# Substitutions in an antibody Fv against a Sulfuricurvum nucleotidyltransferase family protein

Target, a nucleotidyltransferase family protein from Sulfuricurvum sp.: MVATNDILVKLRELKPLLAERYALTRIGLFGSFARNEASESSDIDVVVEMEGKFRSYLEVQDLLEQSLSHKIDLIRLHDHMRPRFKNRILQEALYV

Starting Fv, numbered sequentially along each chain: VH: EVQLQQSGAELVKPGASVKLSCTASGFSRRNRGMHWVKQRPEQGLEWIGRIALQDGDTKYDPKFQGKATITADTSSNTAYLQLSSLTSEDTAVYYCARNASFDYWGQGTTLTVSS VL: DIVLTQSQKFMSTSVGDRVSVTCKASQNLPDIVAWYQQKPGQSPKALIYSAKSRYSGVPDRFTGSGSGTDFTLTISNVQSEDLAEYFCQQGINLILTFGGGTKLEIK

Predicted complex (target, then binder):
């Protein structure tokens, strides 16, 4: 099972590329891996602040999956999210 | 456990079209990219393109534009590769595979184009 | 287009040896490079992702290394079952490309 610190290292390595291509400003890990509660079957939950183009979202997901070799649940922060969900992400997110 | 089951071998004439299939089973997870890869003897592996099964979004290597069409049926978790205007250059083994994130390849489908 | 070159098409070695398969990219890449093994008559199998990370179930004798334009798959303590062709792969421009392959023969 991939370790939380290994995930953070790979996100940090990919961040400059994502910033240049997709106007990404923040990227972080949340969910079970951020809480140290992950199992072998857990998805990697990644939160981003970036441009809102759907094609860009799909491309970032592809790059993350290549980097981490794991199923990624990618969430883009935006103003129309349910407030409780957004707050929970922000409270537990480990940004790089 | 994830398995990718591909359709059987095909023998077709030049100029025809063929549609190959790849069905994902054993997944407990949502839509992932399904990729198609061509392998001719002595030519190695050539990526054709991929489809996002849930969204239908496709991406192709430019060398296969006009030759290959990738589609999907999300209700059956099946991706399709259609090859048109077949020539002997299309004789190959065709693999479906998931993105590198999970290391799953189908068993391959042999396509023979012969007059 | 990003080209991956595996300059050695064939390599011959003996059980217990150490061998290195090289892959050179036509431009600098982030460490998003994968390695695949294809045994005769079989589908490819992933060995390494992200240049250096082993997939689950891959023996420790397979090690990925390198960065920038130069990437290496090292097989230490080569075993008879390592007879295969090895391919590097990248997809940073979202068009995936493979190296030409290196066939490893075991004497």
């Amino acid at each position: 099972m991939v370790a939380t610190n290994d995930i953070l290292v790979k996100l940090r390595e990919l961040k400059p590329l994502l910033a240049e291509r997709y106007a990404l400003t923040r990227i972080g890990l949340f969910g079970s891996f951020a809480r140290n509660e992950a199992s072998e079957s857990s998805d990697i939950d990644v939160v981003v602040e970036m441009e809102g183009k759907f094609r860009s979202y799909l491309e970032v997901q592809d790059l993350l999956e290549q980097s981490l070799s794991h199923k990624i649940d990618l969430i883009r922060l935006h103003d129309h999210m349910r407030p409780r969900f957004k707050n929970r992400i922000l409270q537990e997110a480990l940004y790089v | 456990e994830v398995q990718l089951q591909q359709s059987g071998a095909e023998l077709v004439k030049p100029g025809a079209s063929v549609k190959l299939s790849c069905t994902a089973s054993g997944f407990s997870r949502r839509n992932r990219g399904m990729h198609w890869v061509k392998q001719r003897p002595e030519q190695g592996l050539e990526w054709i393109g991929r489809i996002a099964l849930q969204d239908g979004d496709t991406k192709y290597d430019p060398k296969f534009q006009g030759k290959a069409t990738i589609t999907a049926d999300t209700s059956s978790n099946t991706a399709y590769l259609q090859l048109s205007s077949l020539t002997s250059e299309d004789t190959a083994v065709y693999y479906c595979a998931r993105n590198a994130s999970f290391d799953y390849w189908g068993q391959g489908t042999t396509l023979t184009v012969s007059s | 287009d990003i080209v991956l070159t595996q300059s050695q098409k064939f390599m011959s070695t003996s059980v217990g040896d150490r061998v290195s398969v090289t892959c050179k990219a036509s431009q600098n890449l982030p460490d998003i490079v994968a390695w695949y093994q294809q045994k005769p008559g079989q589908s490819p199998k992933a060995l390494i992702y992200s240049a250096k990370s082993r997939y689950s179930g891959v023996p420790d004798r397979f090690t990925g290394s390198g960065s920038g334009t130069d990437f290496t798959l090292t097989i230490s303590n080569v075993q008879s079952e390592d007879l295969a062709e090895y391919f590097c792969q990248q997809g940073i421009n979202l068009i995936l490309t493979f190296g030409g392959g290196t066939k490893l023969e075991i004497k």

All structures and binding changes described here were predicted by computation, not observed in experiments.

## VL Y to S at position 49

Serine here was predicted to be highly detrimental to binding relative to the starting design, the first parent. The framework tyrosine had rested against target L68 and S69. Without it, the Fv could not be placed reliably on the target, suggesting that the ring provided important support. The parent was kept.

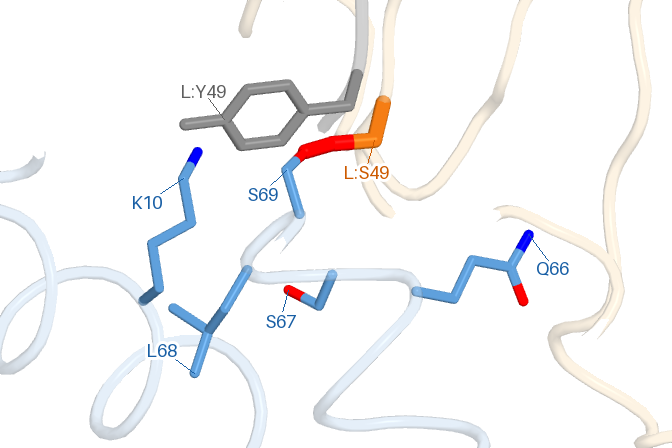
VL Y to S at position 49 near target L68 and S69, with the old side chain gray, the new one orange and target residues blue. Only one of the repeated predictions is pictured each time, with dashes for its possible hydrogen bonds; only those that persist from model to model count as bonds in the text.

## VH R to I at position 32, VH D to F at position 57, VL S to N at position 50

This variant was predicted to lose affinity and was dropped. VH I32 gave up the arginine's salt bridge to target E65. VL N50 only grazed target K10 and S67, where serine had made hydrogen bonds. VH F57 added contact with target F54, but the polar losses apparently outweighed it.

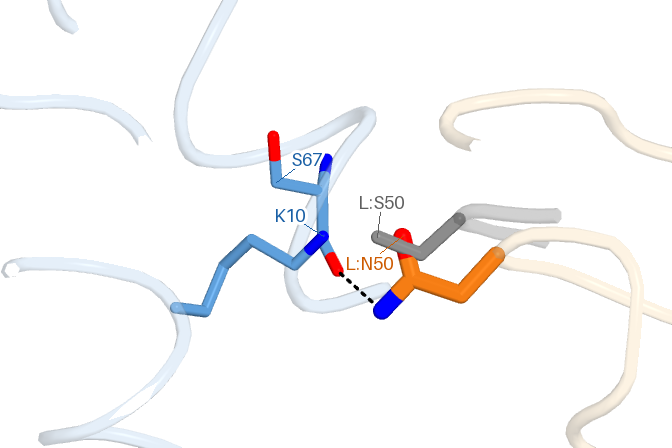
VL S to N at position 50, with target K10 and S67.

## VL L to R at position 96

The binder bearing this arginine was modelled to engage the target more tightly than the parent, and replaced it. The CDR-L3 leucine had made no stable contact, whereas arginine formed a salt bridge with target D62 and lay against Q66. Reaching that acidic site probably helped, even though VH R50 lost its own bridge to it.

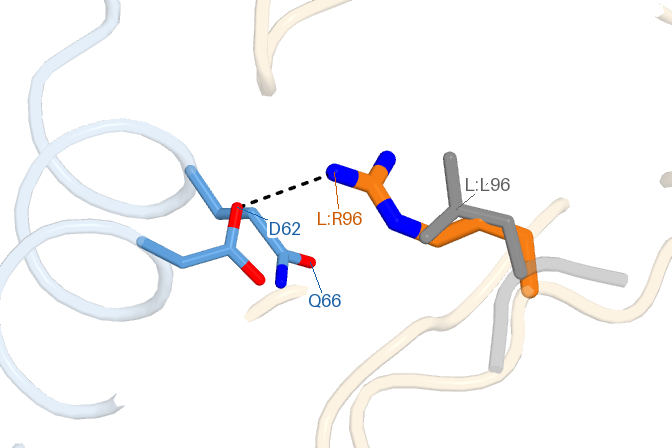
VL L to R at position 96, with target D62 and Q66.

## VL D to S at position 31

This substitution was predicted to benefit binding and was carried forward. The CDR-L1 aspartate had sat close to target E13, another negative charge, while serine only brushed it. Relief of repulsion was the likely explanation, although VH R32 also gained a hydrogen bond to the backbone of target I72.

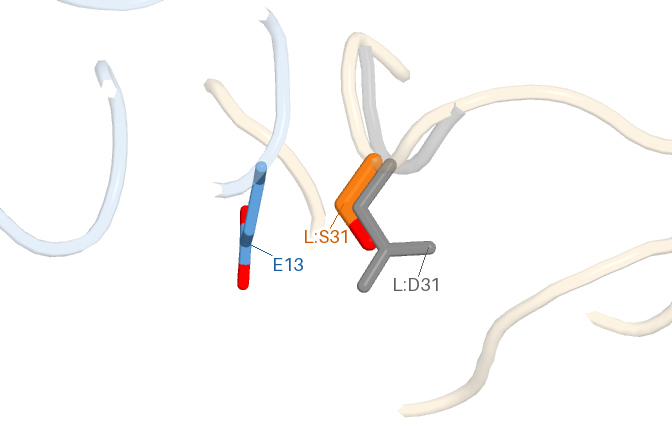
VL D to S at position 31, with target E13.

## VH S to A at position 101, VL Y to H at position 55

The variant was expected to keep roughly the parent's affinity and was not adopted. VH A101 lost the serine's hydrogen bond to target S69 but stayed against it, so that bond seemed dispensable. Either ring at VL position 55 only skimmed the same target residue.

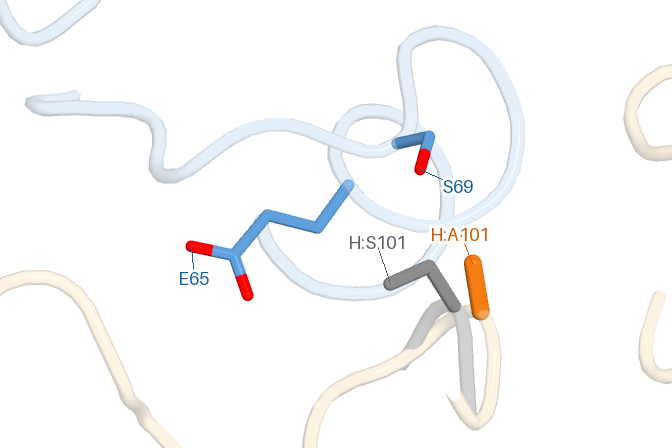
VH S to A at position 101, with target E65 and S69.

## VH G to R at position 33, VH D to Y at position 55

With this pair, the binder was predicted to hold the target more tightly, and it became the parent. Where glycine had offered no side chain, VH R33 formed a salt bridge with target D62 and hydrogen bonds to Q61 and the L58 backbone. VH Y55 covered target F54 and L58, a hydrophobic patch that aspartate had scarcely reached. VH R50 also regained its bridge to target D62. Both substitutions suited their surroundings, but neither was tested alone.

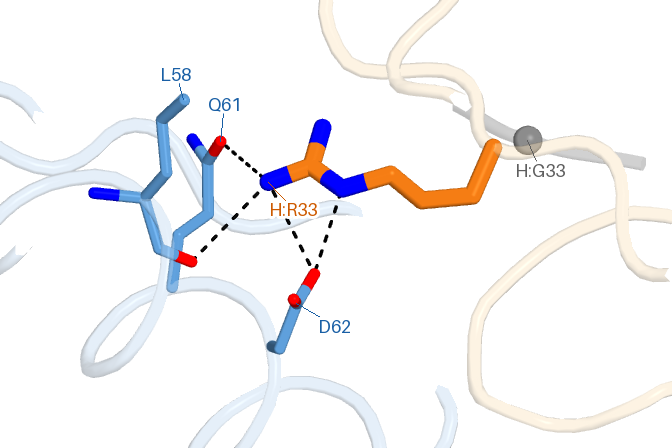
VH G to R at position 33, with target L58, Q61 and D62.

## VL I to F at position 32, VL S to D at position 50, VL I to S at position 92

Together these were predicted to be about neutral for binding, and the parent stayed. VL F32 reached target L17 and L63 but left S67, and VL D50 formed a salt bridge with target K10. VL S92 kept a backbone hydrogen bond to target R21 while losing the isoleucine's packing against L17. Gains and losses may have cancelled.

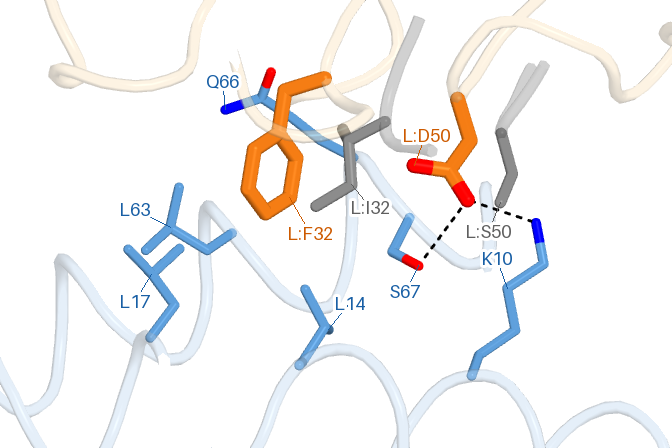
VL I to F at position 32 and S to D at position 50, with target K10, L14, L17, L63, Q66 and S67.

## VH N to S at position 31

The serine variant was computed to retain about the same affinity and was not kept. Asparagine had only grazed target Q61 and E65, and serine made no lasting contact, so there was probably little to lose at this CDR-H1 position.

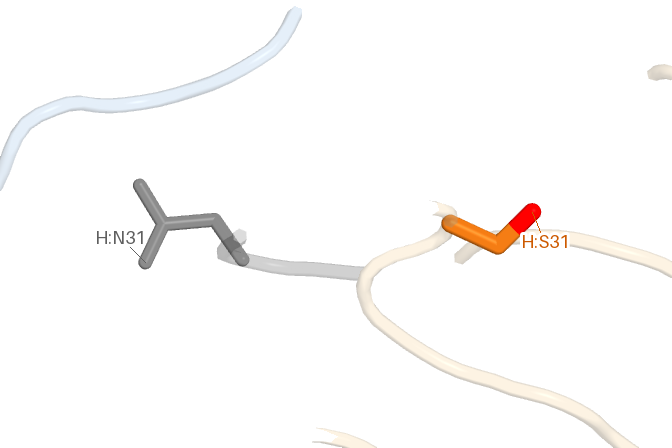
VH N to S at position 31, with the parent laid onto the variant's pose and no target residue near enough to draw.

## VH A to T at position 100, VL G to Y at position 91

This binder was modelled to engage the target less tightly than the parent and was set aside. VH T100 traded the alanine's contact with target E65 for packing against D62 and Q66 and a hydrogen bond to D62. VL Y91 lay against target Q66 but lost the glycine's backbone hydrogen bond to it. VL I32 and R96 also lost contact with that glutamine, suggesting that added bulk disturbed a close fit.

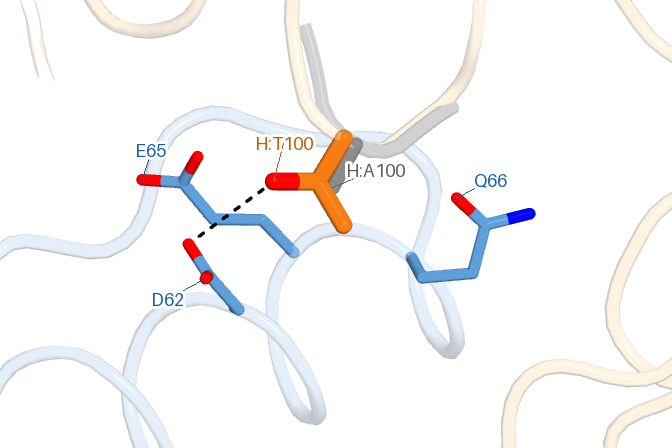
VH A to T at position 100, with target D62, E65 and Q66.

## VL I to Q at position 32, VL L to R at position 94

The pair was predicted to harm binding and was discarded. VL Q32 hydrogen-bonded to target S67 but no longer touched Q66, which also lost its bond from VL G91. VL R94 gained a salt bridge to target E59 and a hydrogen bond to Y22, yet abandoned L63 and approached the positive R21. Lost packing and charge repulsion plausibly cost more than the new bonds returned.

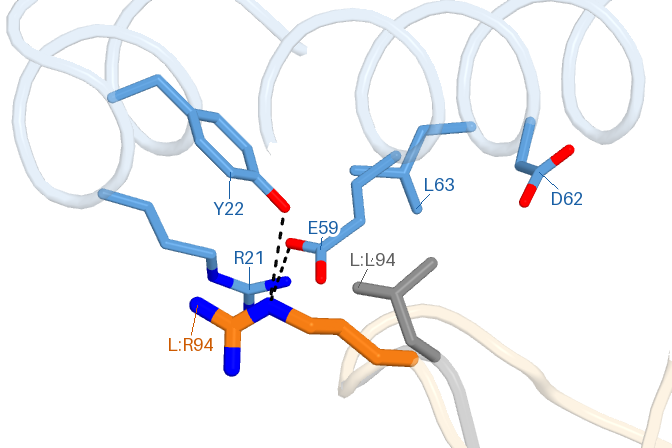
VL L to R at position 94, with target R21, Y22, E59 and L63.

## VH N to Y at position 31, VL G to S at position 91

This variant was expected to lose affinity, so the parent remained. VH Y31 found no stable partner. VL S91 touched and hydrogen-bonded to target Q66, in place of the glycine's backbone bond. Both replacements of this glycine had thus accompanied a predicted loss, hinting that a side chain fitted poorly there, although neither was isolated.

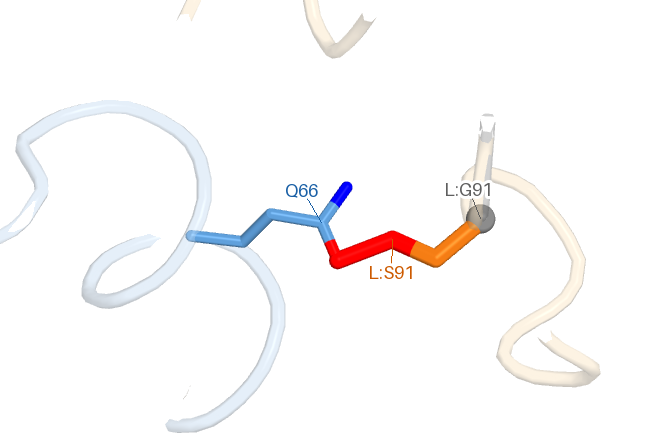
VL G to S at position 91, with target Q66.

## VL Y to D at position 49

The binder bearing this aspartate was predicted to bind far less tightly than the parent and was dropped. As with serine, no dependable pose emerged. Neither small polar residue seemed able to replace the broad ring lying against target L68 and S69.

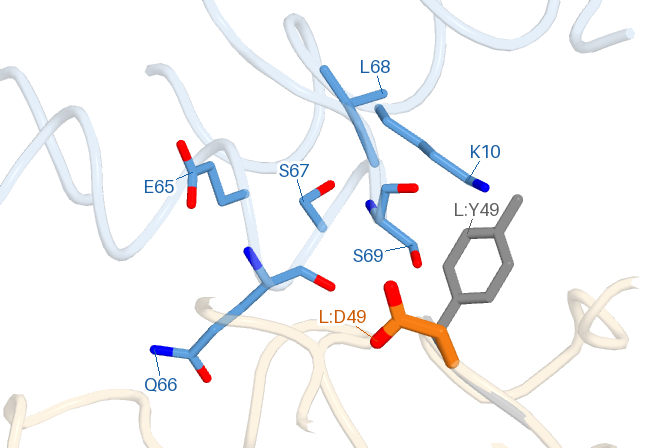
VL Y to D at position 49, laid onto the parent's pose near target S67, L68 and S69.

## VH D to Y at position 57

Tyrosine here was computed to be roughly neutral for binding and was not adopted. It extended the aspartate's contact with target L58 to F54 and R55. The contacts did not explain why the extra packing brought no benefit.

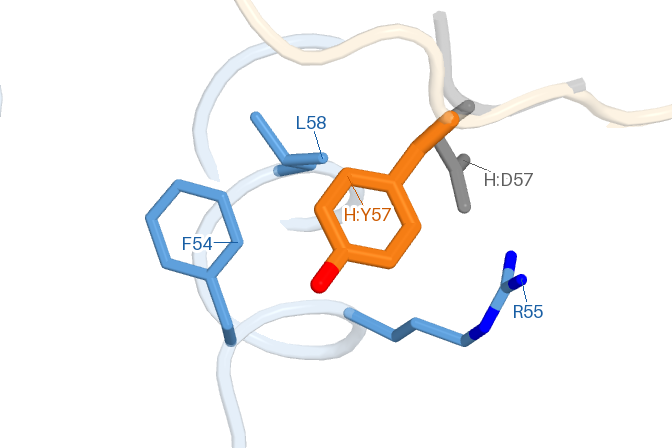
VH D to Y at position 57, with target F54, R55 and L58.

## VH S to L at position 101, VL S to E at position 50

Predicted affinity fell in this variant, and the parent was retained. VH L101 kept contact with target S69 and added Q66. VL E50 formed a salt bridge with target K10, but lost the serine's hydrogen bond to the S67 backbone and came close to E13. That neighbouring acid may have undermined an otherwise attractive charge pair.

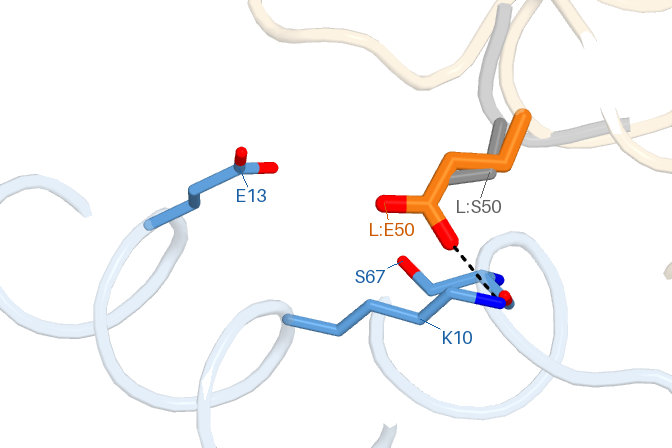
VL S to E at position 50, with target K10, E13 and S67.

## VL P to I at position 30, VL S to F at position 50, VL Y to H at position 55

This binder was modelled to engage the target more tightly and became the parent. VL I30 lay against target E13 and L17, where proline had made no persistent contact. VL F50 gave up the hydrogen bond to the target S67 backbone but spread across K10, E13, L14 and S67. VL H55 had less contact with target S69 than tyrosine did. Broader nonpolar packing probably drove the gain, though the individual contributions were not separated.

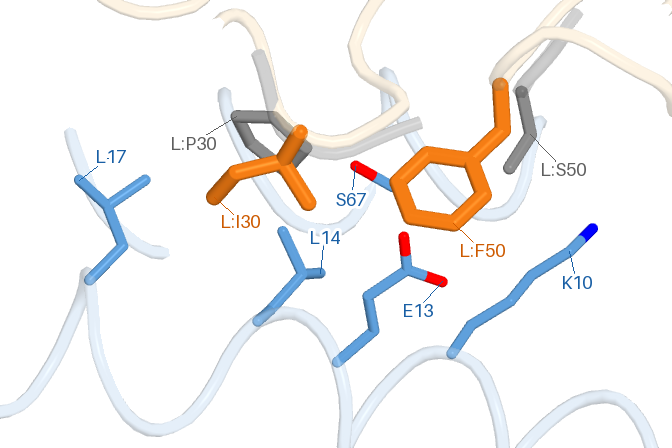
VL S to F at position 50 and P to I at position 30, with target K10, E13, L14, L17 and S67.

## VH R to Y at position 50, VH D to T at position 57, VL F to I at position 50

These substitutions were predicted to be strongly detrimental and were not kept. The VH changes removed salt bridges to target D62 and R55, along with packing against L58. VL I50 touched only target S67, losing the ring's reach to K10, E13 and L14. VL R96 regained a bridge to target D62, apparently too little to offset losses on both chains.

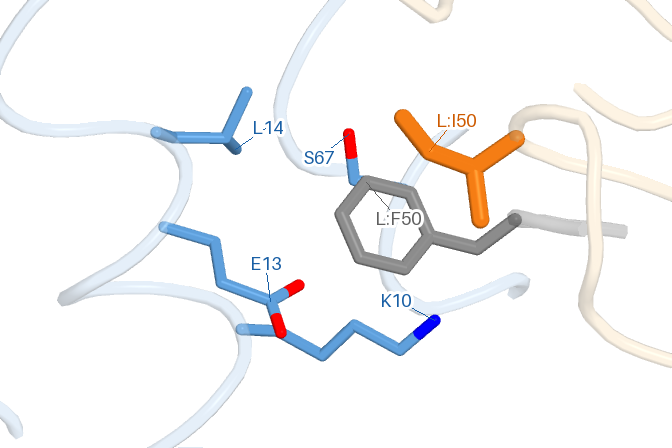
VL F to I at position 50, with target K10, E13, L14 and S67.

## The final design

The best design was predicted to bind far better than the starting Fv. It carried the new residues R33 and Y55 in VH, and I30, S31, F50, H55 and R96 in VL.

Final sequence: VH: EVQLQQSGAELVKPGASVKLSCTASGFSRRNRRMHWVKQRPEQGLEWIGRIALQYGDTKYDPKFQGKATITADTSSNTAYLQLSSLTSEDTAVYYCARNASFDYWGQGTTLTVSS VL: DIVLTQSQKFMSTSVGDRVSVTCKASQNLISIVAWYQQKPGQSPKALIYFAKSRHSGVPDRFTGSGSGTDFTLTISNVQSEDLAEYFCQQGINLIRTFGGGTKLEIK

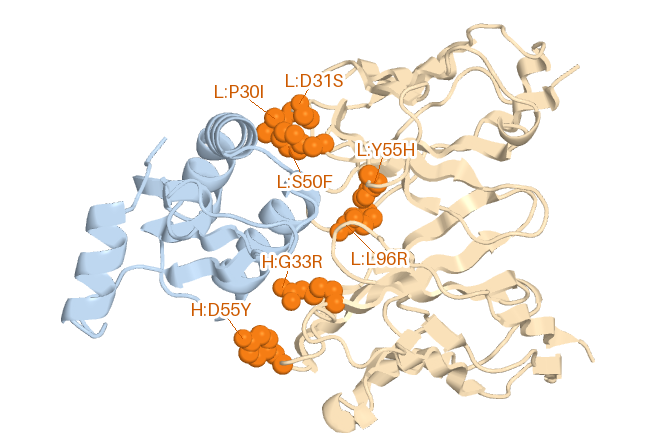
The whole final complex, with the target pale blue, the binder pale orange and side chains that differ from the start as orange spheres.

## What the target wanted from a binder

The predictions favored arginines facing the target's acidic helix. VH R33 and R50 paired with target D62, and VH R32 with target E65. VL R96 helped when introduced, although its final contact was with target Q66.

They also favored aromatic and aliphatic packing around those charges. The clearest case was VL Y49 against target L68 and S69. Combined substitutions supported VH Y55 over target F54 and L58, and VL I30 and F50 along the target helix from K10 to L17. Near target E13, a neutral serine was preferred at VL position 31.

The predictions argued against small polar residues at VL position 49 and acids beside target E13. More tentatively, they disfavored enlarging VL G91 or VH A100 around target Q66, and exchanging hydrophobic VL I32 and L94 for polar residues, even when new hydrogen bonds or salt bridges formed.